# Fitting a nanobody to the strands and loops of ArdR

A protein surface that mixes greasy side chains, charges and exposed backbone poses an awkward problem: a binder has to cover the hydrophobic parts while replacing the hydrogen bonds that polar groups would otherwise make with water. This site on ArdR, an antirestriction protein from Pseudomonas, is such a surface, and the binder is a 123-residue nanobody.

Target sequence: MGWRSRVSNLDRLLPPGPIRTGNSGMTNLCAALRATANKWRKINQDHRGGIVLIWQGAVYGWKDALRDASHERPGVFAVDETGHIFIASGGDEYNGAKGWVAADLDKQ

Starting nanobody: EVQLVESGGGLVQPGRSLTLSCAASGFTVRYEVMGWYRQAPGKQRELVAAIITEYTIYQDSVKGRFTISRDNAKNSIYLQMNSLRPEDTALYYCAIIVRLSGDVSRSDEENYWGQGTQVTVSS

Co-folded model of the target and the binder:
């Protein structure tokens, strides 16, 4: 009961709904992902470095490094401590992703 | 085994439209980061549009004119090009994208590429 309810407490730190719209959607998505990851890290200060794992706007985990894409489903976002964004790409929902693709196109 | 076959290019007048198609084999487009690049003579290949799950991104010069889409049943991606201009003239490539950074000139060497389809916009 207790450890299962910790997931619902994380929901209060996340933006509402999926972030997927139009031509400017990726810039807004990157900003939202960084904000979500930063809020999570502010509460979880024992999880420094690594990547914050986000599925459909909700943090579900953390890894100590950008690794093991096959442990994540395609479409998962990872945000490192400096705000670089990656997406789990390739593979399928059953076998996991084939790799991480850098996706922070909002920098000059 | 991985193949990308572009089609739909051609010669059109300014202001007209074209739809490019990219048929994929050896992998499933649904789960890939994919996109369209173009290369004009004497210029570097540049990202035109990308599709990332249900999100899309576009080069500034094509926003509002071009639309990238994916059809998972046909294992294909498309580029709808409206209001074409002479500066859109280029060889257009479909790609599996391994890096979507602002420095596109370095990361695109690792992409999986098709052969390209020529688009020429001229009076």
């Amino acid at each position: 009961m207790g450890w299962r309810s910790r997931v619902s407490n994380l929901d209060r730190l996340l933006p509402p709904g999926p972030i997927r719209t139009g031509n400017s959607g990726m810039t807004n998505l990157c900003a939202a992902l960084r904000a979500t990851a930063n809020k999570w890290r502010k509460i979880n200060q024992d999880h420094r470095g690594g990547i914050v794992l986000i599925w459909q706007g909700a943090v579900y985990g953390w890894k100590d490094a950008l690794r093991d894409a096959s442990h994540e489903r395609p479409g998962v976002f990872a945000v490192d401590e400096t705000g670089h964004i990656f997406i789990a790409s390739g593979g399928d929902e059953y076998n996991g992703a084939k790799g991480w693709v850098a996706a922070d196109l909002d920098k000059q | 085994e991985v193949q990308l076959v572009e089609s739909g290019g051609g010669l059109v007048q300014p202001g007209r439209s074209l739809t490019l198609s990219c048929a994929a084999s050896g992998f499933t487009v649904r789960y890939e980061v994919m996109g369209w690049y173009r290369q004009a003579p004497g210029k570097q290949r540049e990202l035109v549009a990308a599709i990332i799950t249900e999100y899309t991104i576009y080069q500034d010069s094509v926003k509002g004119r071009f639309t990238i889409s994916r059809d998972n049943a046909k294992n294909s991606i498309y580029l709808q090009m409206n209001s074409l201009r002479p500066e859109d003239t280029a060889l257009y490539y479909c790609a599996i994208i391994v890096r979507l950074s602002g420095d596109v000139s370095r990361s695109d060497e690792e992409n999986y590429w098709g052969q390209g389809t020529q688009v020429t916009v001229s009076s």

All structures and effects on binding here are computed by a structure prediction model, not measured. Each mutant is made from the best design so far and ranked against it. Numbering runs sequentially along each chain, without an antibody scheme.

## CDR2 and the target's helical patch

The first mutant changes glutamate 54 to arginine and isoleucine 57 to threonine, both in CDR2, the second binding loop. Glu54 only grazes the target's Arg20, while Ile57 rests against its Met26 and Leu105. By the model, the pair is less likely to bind. No reliable pose emerges; lost hydrophobic contact or repulsion between the arginines could be responsible.

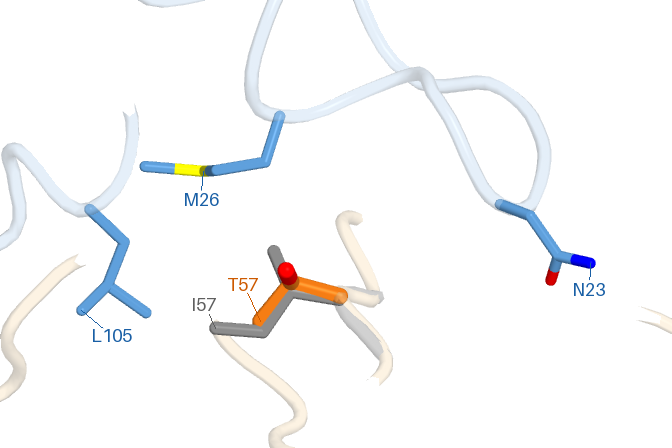
Isoleucine 57 to threonine, overlaid on the earlier pose, with the old side chain gray, the new one orange and target Asn23, Met26 and Leu105 blue. Here and below, any dashes link polar atoms that lie close in one sampled model; the text goes by what most predictions agree on, which may be fewer bonds.

Next come tyrosine 58 to arginine and leucine 100 to aspartate. Tyr58 lies against target Asn23, and Leu100 shares a backbone hydrogen bond with target Ala102. The predicted chance of binding stays about level, and neither mutation is kept. Arg58 bonds to Asn23 through its backbone, while Asp100 has no lasting partner. New CDR2 contacts in the shifted pose may offset that loss.

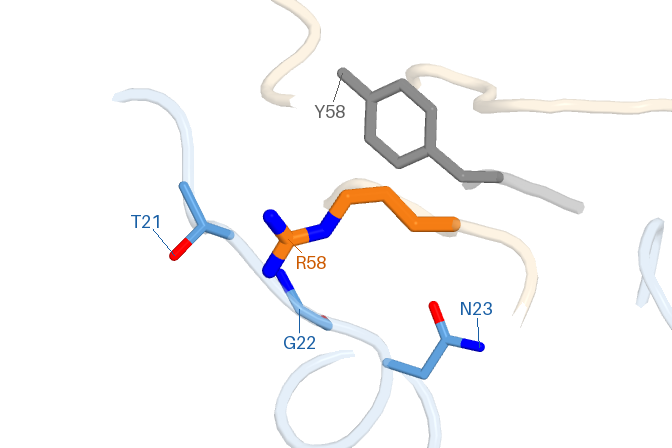
Tyrosine 58 to arginine, beside target Thr21, Gly22 and Asn23.

## Along the target's strands

Valine 33 to glutamine alters a CDR1 residue that touches target Val101 and bonds through its backbone to target Ser89. The model finds this mutant far less likely to bind and cannot place it with confidence. A longer, polar side chain probably fits poorly against this hydrophobic patch.

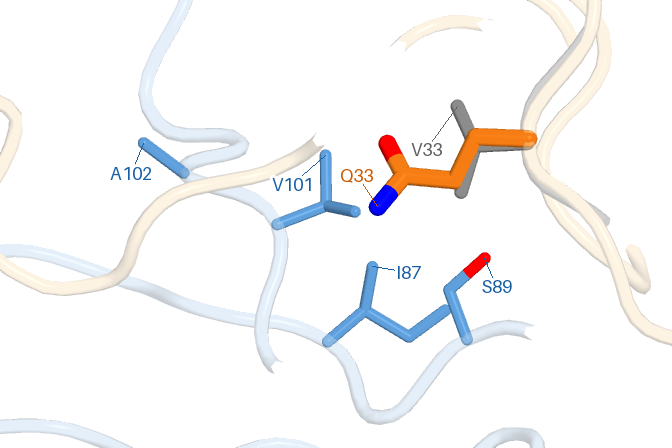
Valine 33 to glutamine, overlaid on the earlier pose, with target Ile87, Ser89, Val101 and Ala102.

In CDR3, serine 101 to aspartate replaces a residue that skims target Ala102 and Leu105. Binding is predicted to be about as likely as before, so serine stays. The aspartate brushes the same residues and target Asp104, perhaps too loosely for its charge to matter.

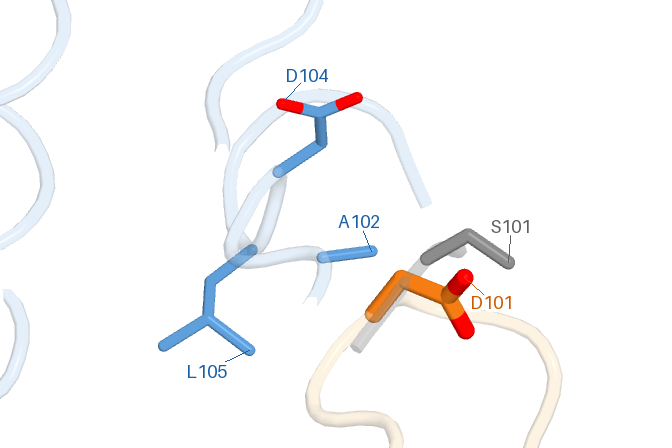
Serine 101 to aspartate, near target Ala102, Asp104 and Leu105.

Isoleucine 97 to proline changes a residue in faint contact with target Val101. This mutant is more likely to bind, by the model, and becomes the best design so far. Pro97 hardly reaches Val101 either, but the pose shifts: binder Val33 trades Val101 for packing against target Ile87 and Ser89, and binder Ile52 meets target Phe77. Proline restricts the backbone, so it may act by shaping CDR3.

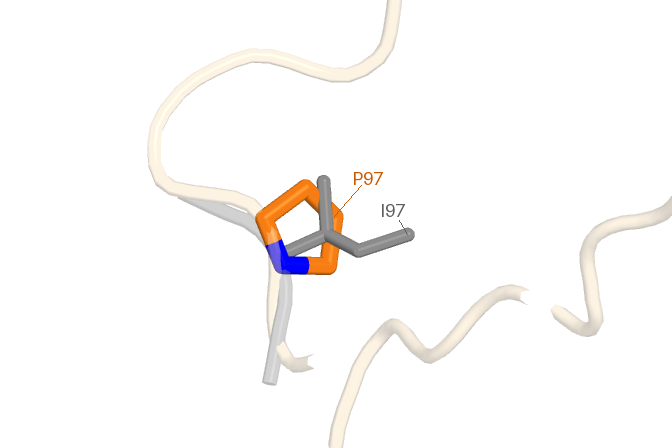
Isoleucine 97 to proline, with no target residue close enough to draw.

## Around the target's Gly22 and Leu29

With Pro97 in place, tyrosine 55 to leucine is paired with serine 101 to aspartate. Tyr55 now sits against target Leu29 and Phe77, and Ser101 grazes target Asp104 and Leu105. The model rates the result less likely to bind. Leu55 only brushes the tyrosine's partners, Asp101 drifts toward target Trp100, and binder Leu100 loses its backbone bond to target Ala102. Either mutation could drive the rearrangement.

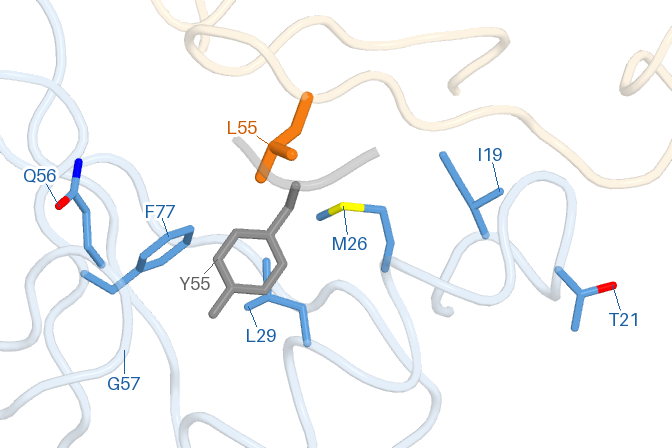
Tyrosine 55 to leucine, among target residues including Met26, Leu29 and Phe77.

Another mutant combines glutamate 32 to serine with threonine 56 to glutamine. Glu32 contacts target Gly90, and Thr56 hydrogen-bonds to the backbone of target Gly22. Binding becomes less likely in the prediction. Ser32 makes only glancing contacts, and Gln56 holds nothing steadily. Threonine's short reach may suit the Gly22 bond, though the two effects cannot be separated.

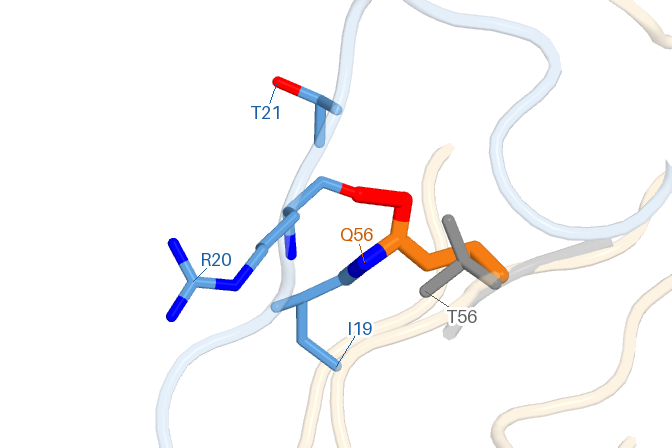
Threonine 56 to glutamine, with the old binder overlaid on the new pose, near target Ile19, Arg20 and Thr21.

Tyrosine 55 to threonine and threonine 56 to leucine together replace the ring on target Leu29 and Phe77 and the hydroxyl bonded to target Gly22. By the model, this mutant is much less likely to bind. It has no dependable pose, plausibly because hydrophobic cover and a neighboring polar anchor disappear at once.

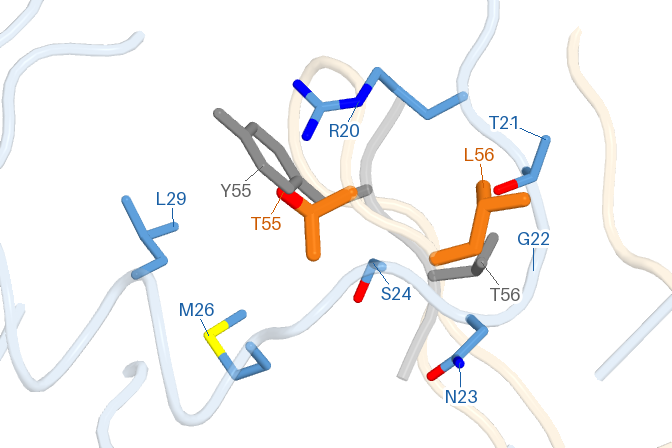
Tyrosine 55 to threonine and threonine 56 to leucine, with target residues including Gly22, Met26 and Leu29.

## CDR3 and its surroundings

Valine 104 to glutamine changes a binder residue with no lasting target contact. The mutant is predicted to be less likely to bind. Gln104 has no steady partner either, yet the nanobody adopts a different pose. The contacts do not explain this result.

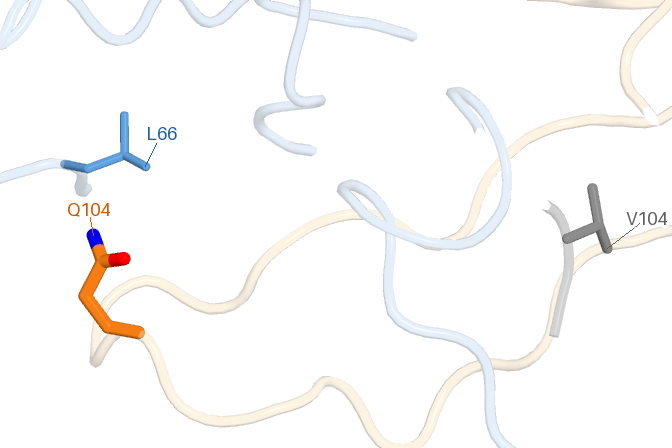
Valine 104 to glutamine, with the old binder overlaid on the new pose, near target Leu66.

The next pair is tyrosine 58 to tryptophan and leucine 100 to isoleucine. Tyr58 touches target Asn23, while Leu100 leans on target Leu105 and pairs its backbone with target Ala102 and Asp104. The modelled chance of binding falls. Trp58 lies against target Gly22, and Ile100 moves to target Leu66 and Phe86, bonding to the backbone of target Trp100. Isoleucine branches closer to the backbone, which might encourage this altered pairing, but the tryptophan may also contribute.

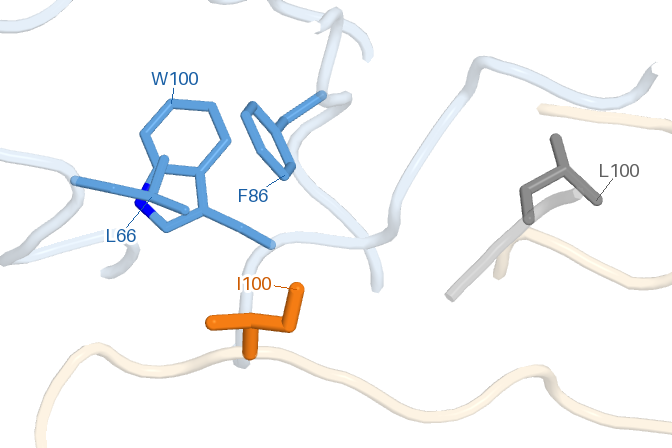
Leucine 100 to isoleucine, with the old binder overlaid on the new pose, beside target Leu66, Phe86 and Trp100.

Serine 101 to aspartate and glycine 102 to leucine alter neighbors that both lightly touch target Asp104 and Leu105. This combination is less likely to bind, according to the model. Both new side chains make only slight contact, and binder Ile52 leaves target Phe77. The added charge or bulk may move the loop without gaining useful packing.

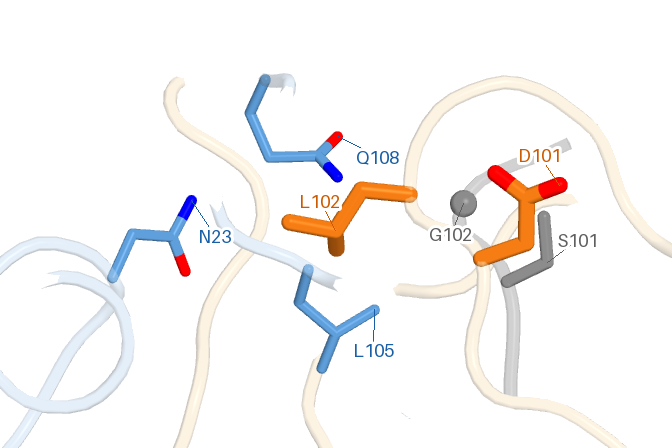
Serine 101 to aspartate and glycine 102 to leucine, with the old binder overlaid on the new pose, near target Asn23, Leu105 and Gln108.

## CDR2 and CDR3 against the target's loops

Threonine 53 to tyrosine comes with tyrosine 55 to leucine. Thr53 rests on target Gly75, and Tyr55 on target Leu29 and Phe77. The model judges this mutant more likely to bind, and both mutations join Pro97 in the best design so far. Tyr53 reaches target Trp55 and hydrogen-bonds to target Glu93, while Leu55 retains Leu29 and Phe77. The new ring and its hydroxyl offer a plausible explanation, although that mutation is not tested alone.

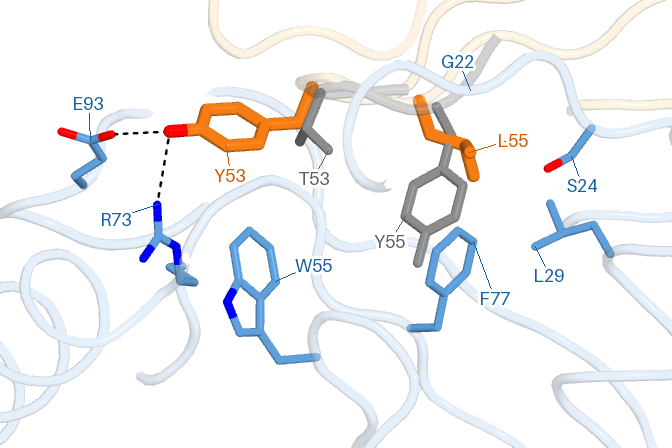
Threonine 53 to tyrosine and tyrosine 55 to leucine, with target residues including Leu29, Trp55, Phe77 and Glu93.

Glutamate 54 to glycine is then combined with arginine 99 to glutamate. Glu54 skims target Arg20; Arg99 contacts target Ala102 and forms a salt bridge with target Asp104. The predicted likelihood of binding drops sharply, and the pose is uncertain. Glutamate would probably repel Asp104, and glycine may loosen CDR2.

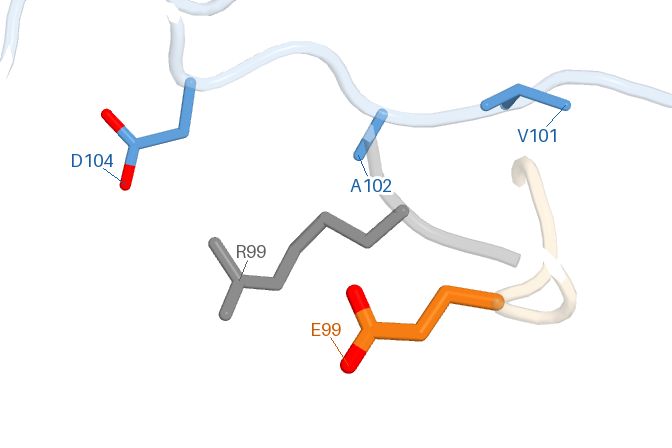
Arginine 99 to glutamate, overlaid on the earlier pose, with target Val101, Ala102 and Asp104.

Tyrosine 53 to glycine accompanies glutamine 59 to alanine. Tyr53 engages target Trp55 and Glu93, whereas Gln59 just reaches target Met26. Binding is far less likely, by the model. Gly53 has no stable contact, Ala59 grazes target Arg20, and hydrophobic contacts with target Met26, Phe77 and Ile87 are lost elsewhere. The missing ring seems the likelier cause, given how little Gln59 touches.

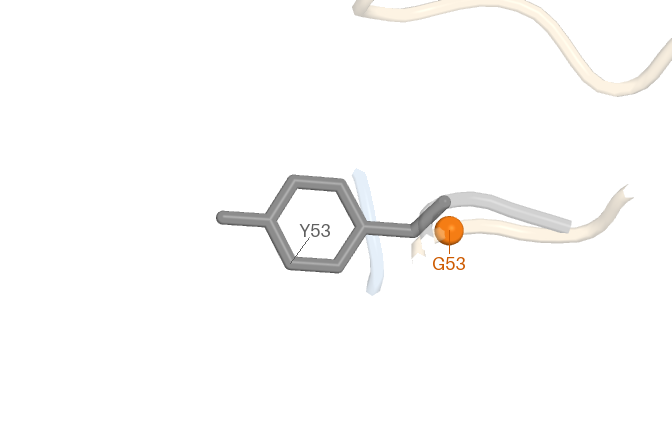
Tyrosine 53 to glycine, with the old binder overlaid on the new pose and no target residue close enough to draw.

Arginine 99 to leucine and leucine 100 to tryptophan change the residues that supply the salt bridge to target Asp104 and backbone bonds to target Ala102 and Asp104. The model makes this mutant much less likely to bind. In a different pose, both new residues merely brush the target around Trp100 and Val101. Extra hydrophobic bulk apparently cannot replace those aligned polar contacts.

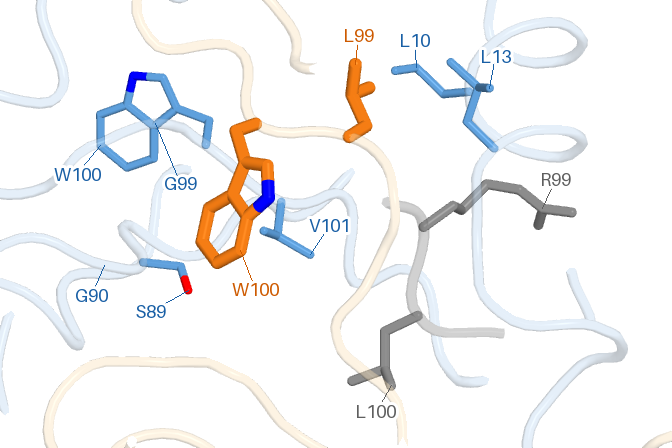
Arginine 99 to leucine and leucine 100 to tryptophan, with the old binder overlaid on the new pose, near target residues including Gly99, Trp100 and Val101.

Leucine 55 to tyrosine is paired with glycine 102 to phenylalanine. Leu55 touches target Leu29 and Phe77, and Gly102 shares a backbone bond with target Asp104. This mutant is far more likely to bind, by the model, and both mutations are kept. Tyr55 covers target Gly25, Met26 and Leu29, while Phe102 lies against target Leu105 and Gln108. As the pose shifts, binder Tyr53 moves from target Trp55 to Pro74. The added rings probably bury more surface, though neither can take sole credit.

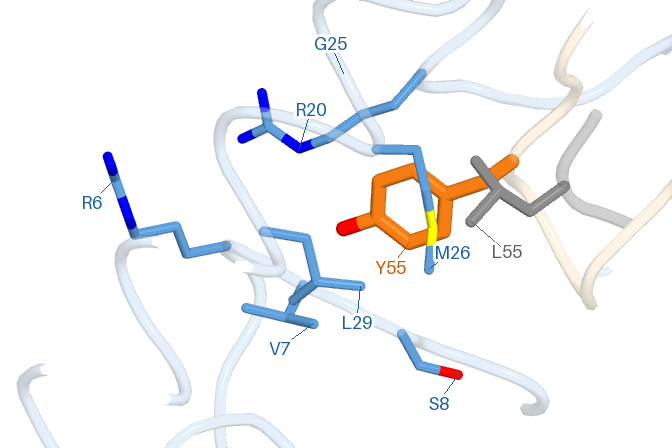
Leucine 55 to tyrosine, with target residues including Gly25, Met26 and Leu29.

## The whole interface

That mutant is the best overall, predicted to be far more likely to bind than the start. It carries Tyr53, Pro97 and Phe102, with position 55 back at its original tyrosine.

Final nanobody: EVQLVESGGGLVQPGRSLTLSCAASGFTVRYEVMGWYRQAPGKQRELVAAIIYEYTIYQDSVKGRFTISRDNAKNSIYLQMNSLRPEDTALYYCAIPVRLSFDVSRSDEENYWGQGTQVTVSS

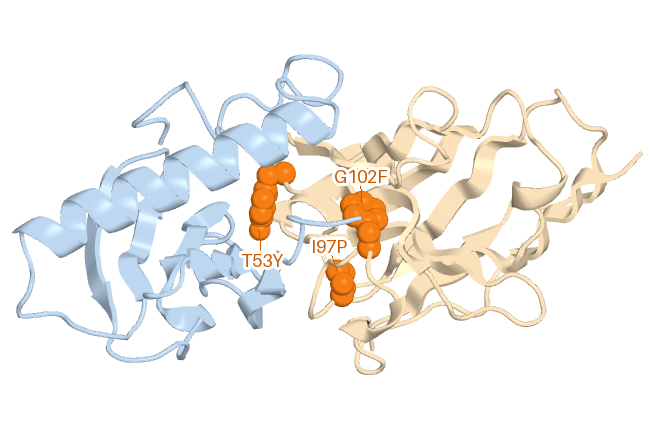
The final complex, with the target pale blue, the binder pale orange and side chains that differ from the start as orange spheres.

In CDR1, the predictions favor a compact hydrophobic Val33 against target Ile87 and Val101. Nearby, binder Tyr31 covers the target loop from Gly90 to Glu93, though it is never varied. In CDR2, they favor hydrophobic Ile52 and Ile57 around target Met26, tyrosine at 53, and a short hydrogen-bonding Thr56 facing target Gly22. Binder position 55 can accept leucine alongside Tyr53, but the best design has tyrosine there.

In CDR3, the favored combination is Pro97, a positive Arg99 near target Asp104, Leu100 with its backbone paired to target Ala102 and Asp104, and an aromatic Phe102 on target Leu105. The predictions argue against glutamine at binder position 33 or 104. With less certainty, since these mutations come in pairs, they also discourage small residues at 53 and 55, longer ones at 56, a negative charge at 99, and changes at 100 that disturb the backbone pairing.